User: Which surface does this 87-residue minibinder cover on the cell wall targeting domain of glycylglycine endopeptidase ALE-1?

Target sequence: DYKDDDDKVKLYKTNKYGTLYKSESASFTANTDIITRLTGPFRSMPQSGVLRKGLTIKYDEVMKQDGHVWVGYNTNSGKRVYLPVRTWNESTGELGPLWGTIK

Starting binder: QPLTPKEQLSSFKRFVRAMLKAPAVSKDKKRKLLEAYKKFEKDPELLVAFNEYVSKPEEPVTFEIYYEKAVKFVANIDYYLKLLKAQ

Predicted starting complex, target first:
């Protein structure tokens, strides 16, 4: 039951596997090489590729899972990719440094 | 940075925990996934091989299919390792 002022910070939803997620569209530019994942936001998932330092992607989803904050986006080939962008402490909510910049 | 087998196992353990907490996952599937985890825990190189196996198809494995493939992989280890080495 929120109005315009309360909509400035969107609340995370929880999917059926416990992943916290929300819609957010922005650009992320990496300040280090980051391994990207297929399948879901866990570092055990198959590697999709590497986002090289200095490269930018446009994402449409933010997630919290597997000790990290992740962003999700579709590649030009249509594959869904999950990119970890900082650590996240599940118990405290504490965030580590962002591994890039967002604008 | 590439993950070591132990780091991959640690992340896989978090994946298993998430699945064990999920109401949508049946008790039978949770039990089989835990059994798969125990085999990967004993030999983390099996998890590395499993992830290589699930990376080969042109279409990415979906989240729900990933854990089902993990269960099948550990039930048929010799078969899947032979498939990987045939290349």

Expert: It covers a patch made mostly of loops, including target Y17, the stretch from T39 to P46, and D66. Binder helix 1 lays S11, R14, F15 and M19 across this patch, while F63 and Y66 reach it from helix 4. Every structure and outcome here is computed rather than measured.

User: Each trial is compared with the baseline, the best design so far. What does L3V do to the starting binder?

Expert: L3V is predicted to be neutral. In the binder's opening loop, leucine rests against target R43, whereas the shorter valine only grazes target R37 and R43. That packing seems to count for little, and the baseline keeps L3.

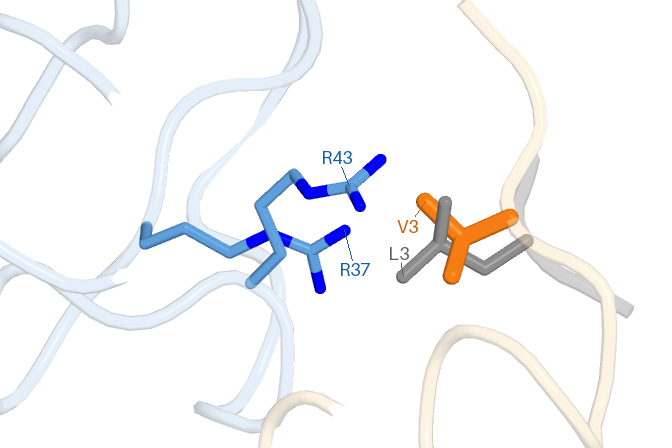
L3V beside target R37 and R43, with the old side chain in gray, the new one in orange and target residues in blue. These views use one predicted model apiece and draw its polar contacts as dashes; the description keeps to bonds found in a majority of the models.

User: What about F12P, in helix 1?

Expert: This substitution is predicted to be strongly deleterious. Binder F12 only brushes target S44, yet with proline the binder has no reliably modelled position on the target. Proline lacks the backbone NH that a helix needs for hydrogen bonding, so it probably distorts the segment carrying binder S11, R14 and F15.

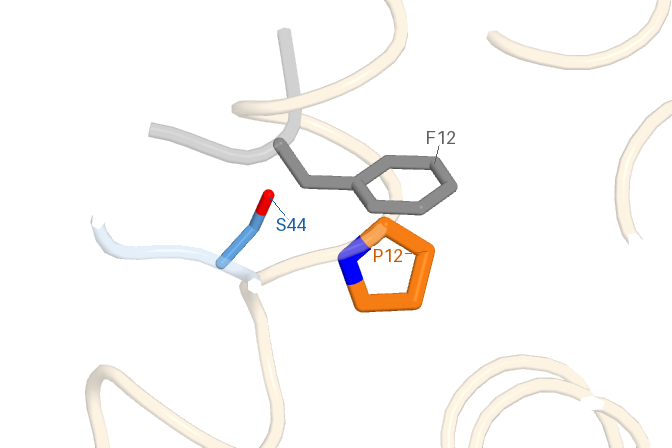
F12P, shown with target S44.

User: And F63S, in helix 4?

Expert: F63S is predicted to be highly deleterious. The phenylalanine ring lies against target Y17, T39, G40, F42 and M45, while the serine variant cannot be placed with confidence. A small polar side chain presumably cannot cover this largely nonpolar surface.

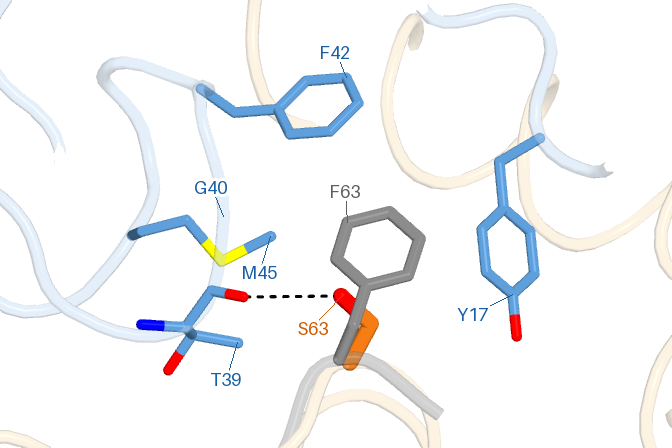
F63S with target Y17, T39, G40, F42 and M45.

User: How does Q8E fare?

Expert: The prediction is neutral. Glutamine, in helix 1, hardly reaches target S44. Glutamate settles against it, and the backbone of binder F12 gains a hydrogen bond to the same serine. These added contacts bring no clear advantage, so Q8 stays.

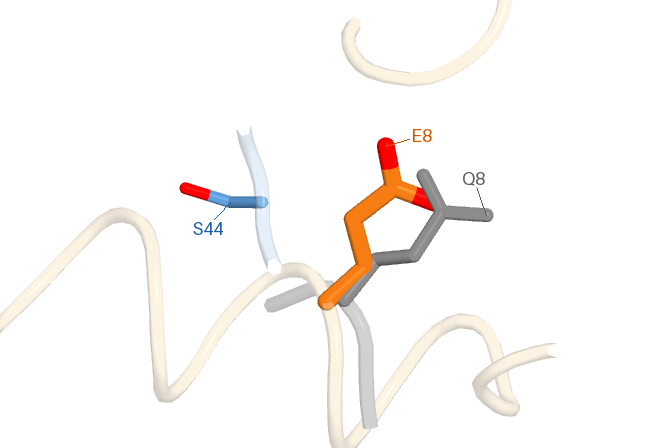
Q8E next to target S44.

User: What happens with A24K and E64D together?

Expert: The pair is predicted to be neutral and is not carried forward. Binder A24, in a loop, skims target K16, and binder E64, in helix 4, skims target K16 and Y17. Neither replacement keeps a consistent contact, which suggests those light touches are dispensable.

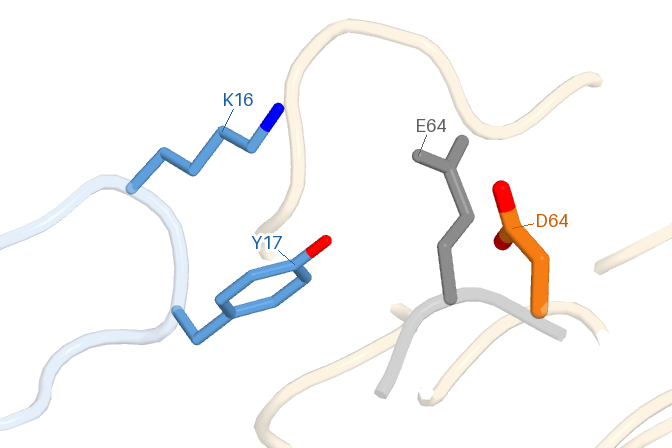
E64D near target K16 and Y17.

User: What does K39V do, in helix 2?

Expert: K39V is predicted to be strongly beneficial, and it enters the baseline. Neither lysine nor valine has a lasting contact with the target. Elsewhere, binder N51 loses its hydrogen bond to the target S44 backbone, and binder V54 leaves target P46. The contacts do not explain the gain; an effect on the binder's own fold is one possibility.

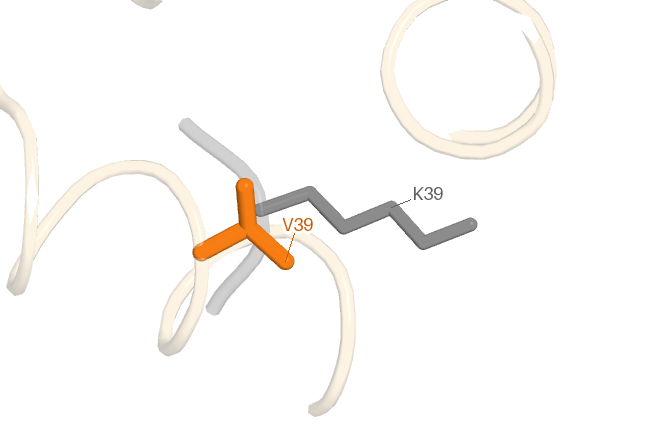
K39V, with no target residue close enough to draw.

User: How do E7N and F63Y compare with that baseline?

Expert: Together they are predicted to be neutral, so neither is kept. Binder position 7 grazes target R43 with either side chain. Tyrosine at 63 preserves the packing on target Y17, T39, G40, F42 and M45, suggesting that the site accepts either aromatic ring. Meanwhile binder R14 comes off target F42 and sits near the like charge of target R43.

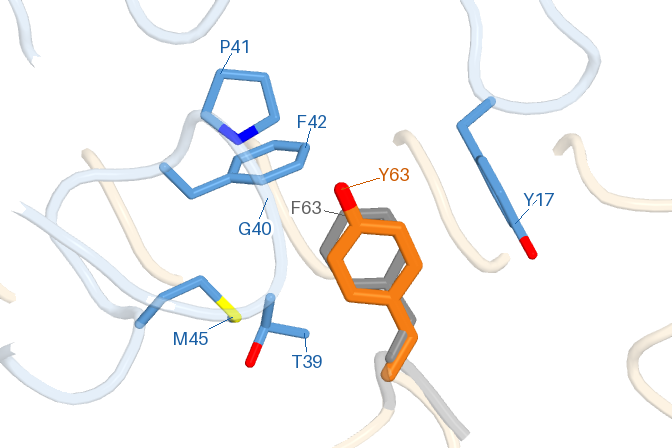
F63Y among target Y17, T39, G40, P41, F42 and M45.

User: And P57S with Y67L?

Expert: This trial is predicted to be beneficial, and both substitutions join K39V in the baseline. Binder position 57 is in a loop and 67 is in helix 4, and neither engages the target steadily before or after. Binder Y66 loses its packing on target P46, which does not account for an improvement. Since the substitutions arrive together, neither can take the credit alone.

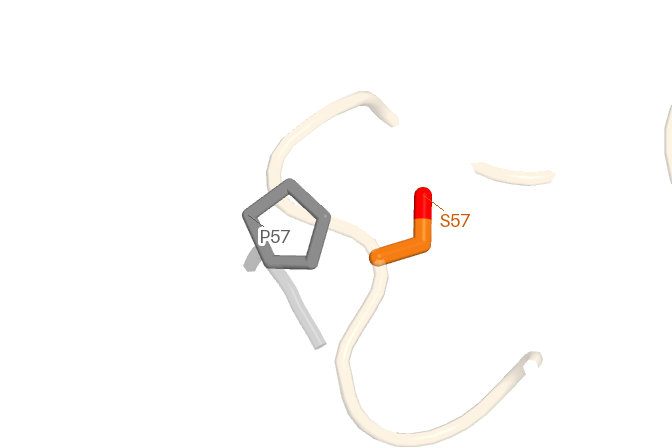
P57S, with no target residue within drawing range.

User: What is the outcome for A70M, in helix 4?

Expert: A70M is predicted to be deleterious. Neither residue holds a target contact, but the interface shifts. Binder A24 and V25 meet target K16 and Y17, respectively, and binder N51 bonds to the target S44 backbone again. In exchange, binder S11 loses a hydrogen bond to target S44, binder R14 leaves target F42, and binder R17 loses its salt bridge with target E90. The larger side chain may alter how the binder sits.

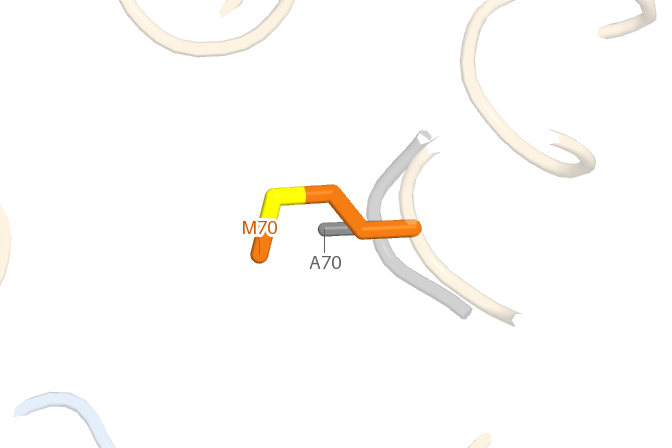
A70M, with the old binder laid onto the new pose and no target residue near enough to draw.

User: What about P2Y?

Expert: Its predicted effect is neutral. Proline in the binder's opening loop has no regular partner on the target, while tyrosine reaches target I35. This extra nonpolar contact at the edge appears to add little, and P2 remains.

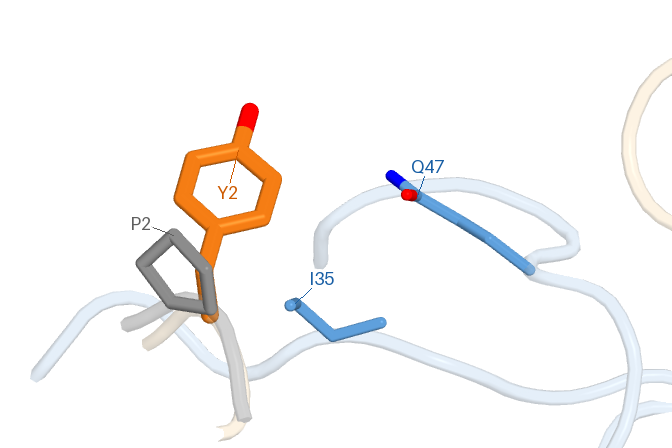
P2Y alongside target I35 and Q47.

User: How does A70M fare when paired with F50L, in helix 3?

Expert: The combination is predicted to be neutral, leaving the baseline unchanged. Neither position contacts the target steadily, before or after. Binder F12, A24 and V25 gain packing on target S44, K16 and Y17, respectively, while binder R14, R17 and A18 lose their respective contacts with target F42, E90 and Y17. F50L seems to offset the cost of A70M alone, perhaps by making room within the binder.

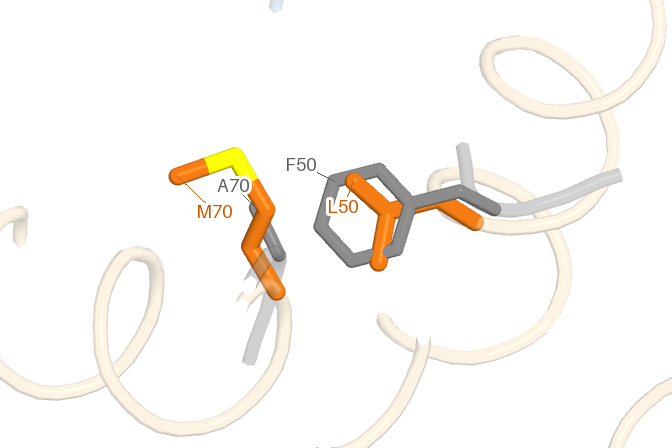
F50L and A70M, with the old binder overlaid on the new pose and no target residue close enough to show.

User: What do R14K and A22N do?

Expert: They are predicted to be deleterious as a pair. In helix 1, R14 lies against target F42 and D66 and forms salt bridges with target D66 and E90. Lysine keeps the packing and the E90 bridge but drops the D66 bridge, perhaps because its compact charged group spans the acids less well. Loop position 22 moves from target Y17 to target K16, and binder R17 loses its bridge to target E90. Either substitution could be responsible.

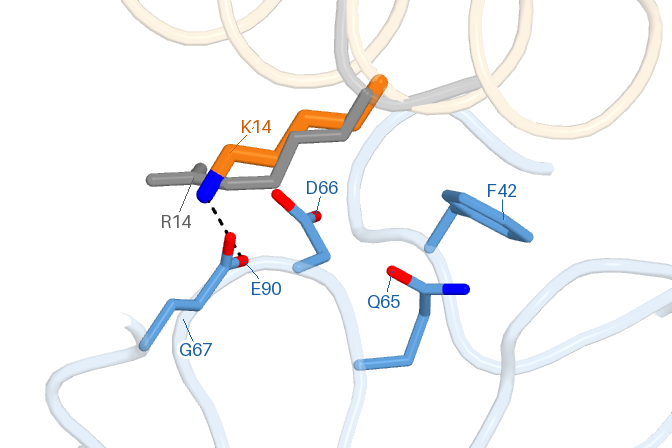
R14K with target F42, Q65, D66, G67 and E90.

User: And F15L, also in helix 1?

Expert: A strongly deleterious effect is predicted. Phenylalanine touches target F42 and M45, but leucine reaches only F42. Binder S11 also loses a hydrogen bond to target S44, and binder R14 loses target F42 and E90. New packing by binder P2, A24 and V25 does not compensate. Being hydrophobic is apparently not enough here, and the ring's size and flat shape probably matter.

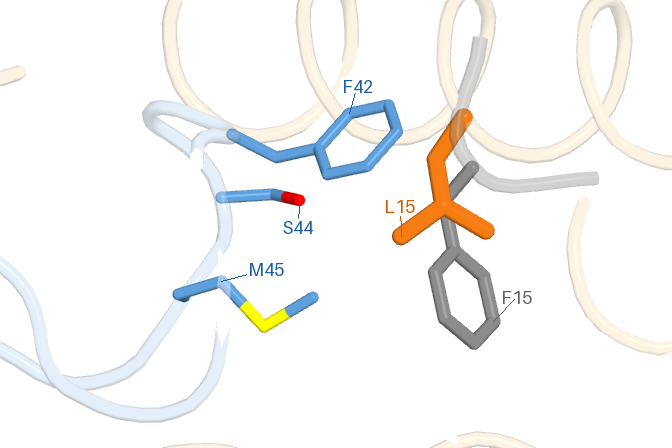
F15L beside target F42, S44 and M45.

User: What happens when A70M comes with I77P, in helix 5?

Expert: This pairing is predicted to be deleterious. Both positions lack stable target contacts in either form. Binder F12 gains packing and a backbone hydrogen bond with target S44, and binder A24 meets target K16, but binder R14, R17 and A18 part from target F42, E90 and Y17, respectively. Proline may disturb helix 5, although A70M is already unfavorable alone, so the share due to I77P is unclear.

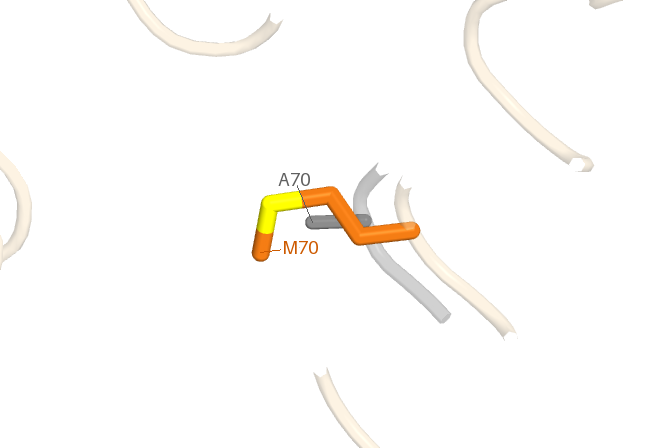
A70M, with the old binder superimposed on the new pose and no target residue in drawing range.

User: How about F12A with M19A?

Expert: These helix 1 substitutions are predicted to be highly deleterious together. Position 12 still grazes target S44, and position 19 still touches target Y17. However, binder R17, A18 and V61 lose their respective contacts with target E90, F42 and P46, while binder N51 and V54 gain contacts around target S44 and P46. Removing bulky side chains may loosen the support for helix 1, though the trial cannot separate their effects.

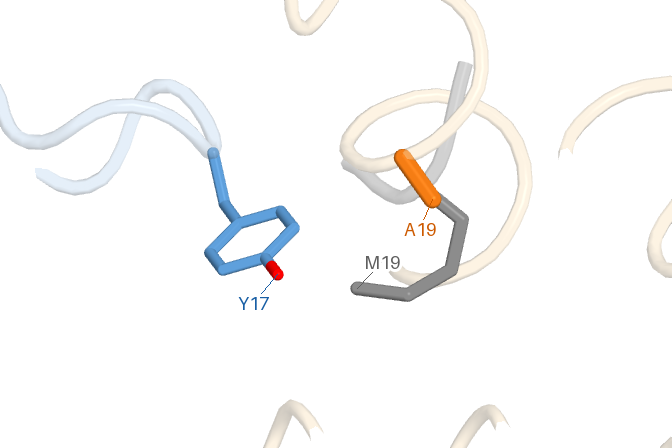
M19A next to target Y17.

User: What does F63V do?

Expert: F63V is predicted to be strongly deleterious. Valine retains target Y17 but gives up T39, G40, F42 and M45. Binder S11, R14 and R17 lose contacts as well, despite new packing by binder A24, V25 and V54. Taken with the serine and tyrosine variants, this suggests that position 63 needs a broad aromatic ring to span the target loops.

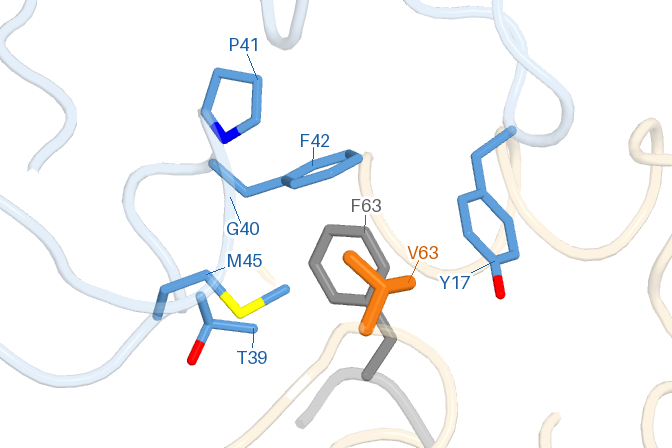
F63V with target Y17, T39, G40, P41, F42 and M45.

User: And P60Q, in the loop before helix 4?

Expert: The substitution is predicted to be deleterious. In the baseline, P60 has no persistent target contact, and glutamine only brushes target G78, K79 and R80. Binder V54 replaces binder V61 against target P46, while binder R17 and A18 lose target E90 and Y17, respectively. Proline's rigidity may help hold neighboring V61 in place.

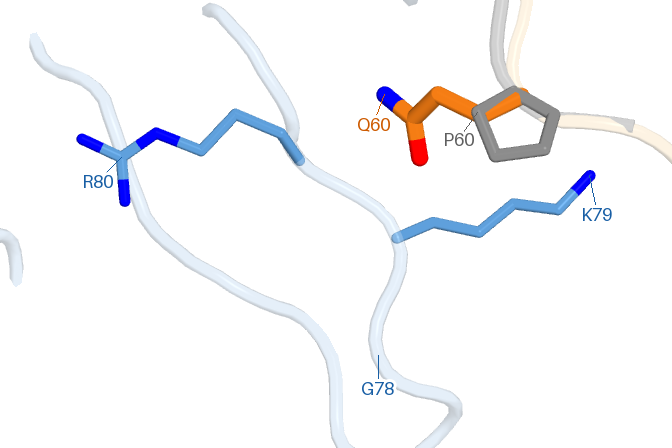
P60Q near target G78, K79 and R80, with the old binder laid onto the new pose.

User: Which design is best overall?

Expert: The design carrying K39V, P57S and Y67L is predicted to be far better than the start, and its interface is modelled with confidence.

Final binder: QPLTPKEQLSSFKRFVRAMLKAPAVSKDKKRKLLEAYKVFEKDPELLVAFNEYVSKSEEPVTFEIYLEKAVKFVANIDYYLKLLKAQ

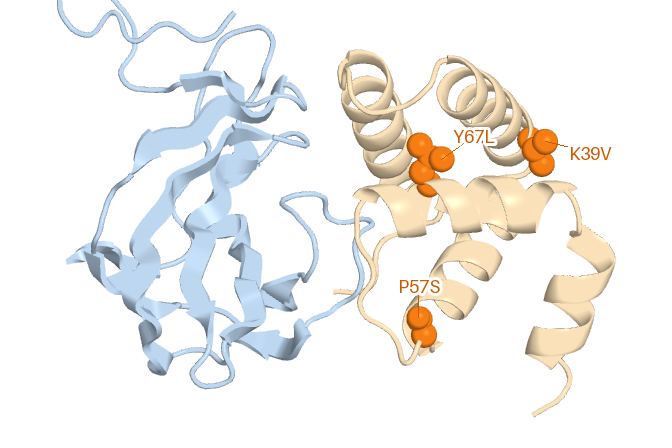
The whole final complex, with the target in pale blue, the binder in pale orange and the side chains changed by K39V, P57S and Y67L as orange spheres.

User: What does this target want from a binder?

Expert: The predictions favor aromatic rings against target F42 and M45: phenylalanine at binder position 15, and phenylalanine or tyrosine at 63, which also covers target Y17, T39 and G40. Around them, binder A18, M19 and A22 offer nonpolar surface to target Y17, and binder Y66 rests on target M45.

Polar contacts border this center. The small hydroxyl-bearing S11 of the binder hydrogen-bonds to target S44, D66 and the R43 backbone, and the binder V61 backbone bonds to target T39. Binder R14 pairs with target D66 and E90, and binder R17 with E90, so arginine appears well suited to that acidic edge.

The predictions argue against shrinking binder F15 or F63, putting proline at 12, glutamine at 60 or methionine alone at 70, and against the pairs F12A with M19A and R14K with A22N. Extra contacts at the rim bring no clear gain. They favor preserving the aromatic center and its polar border while keeping V39, and S57 together with L67, at binder positions that make no steady contact with the target.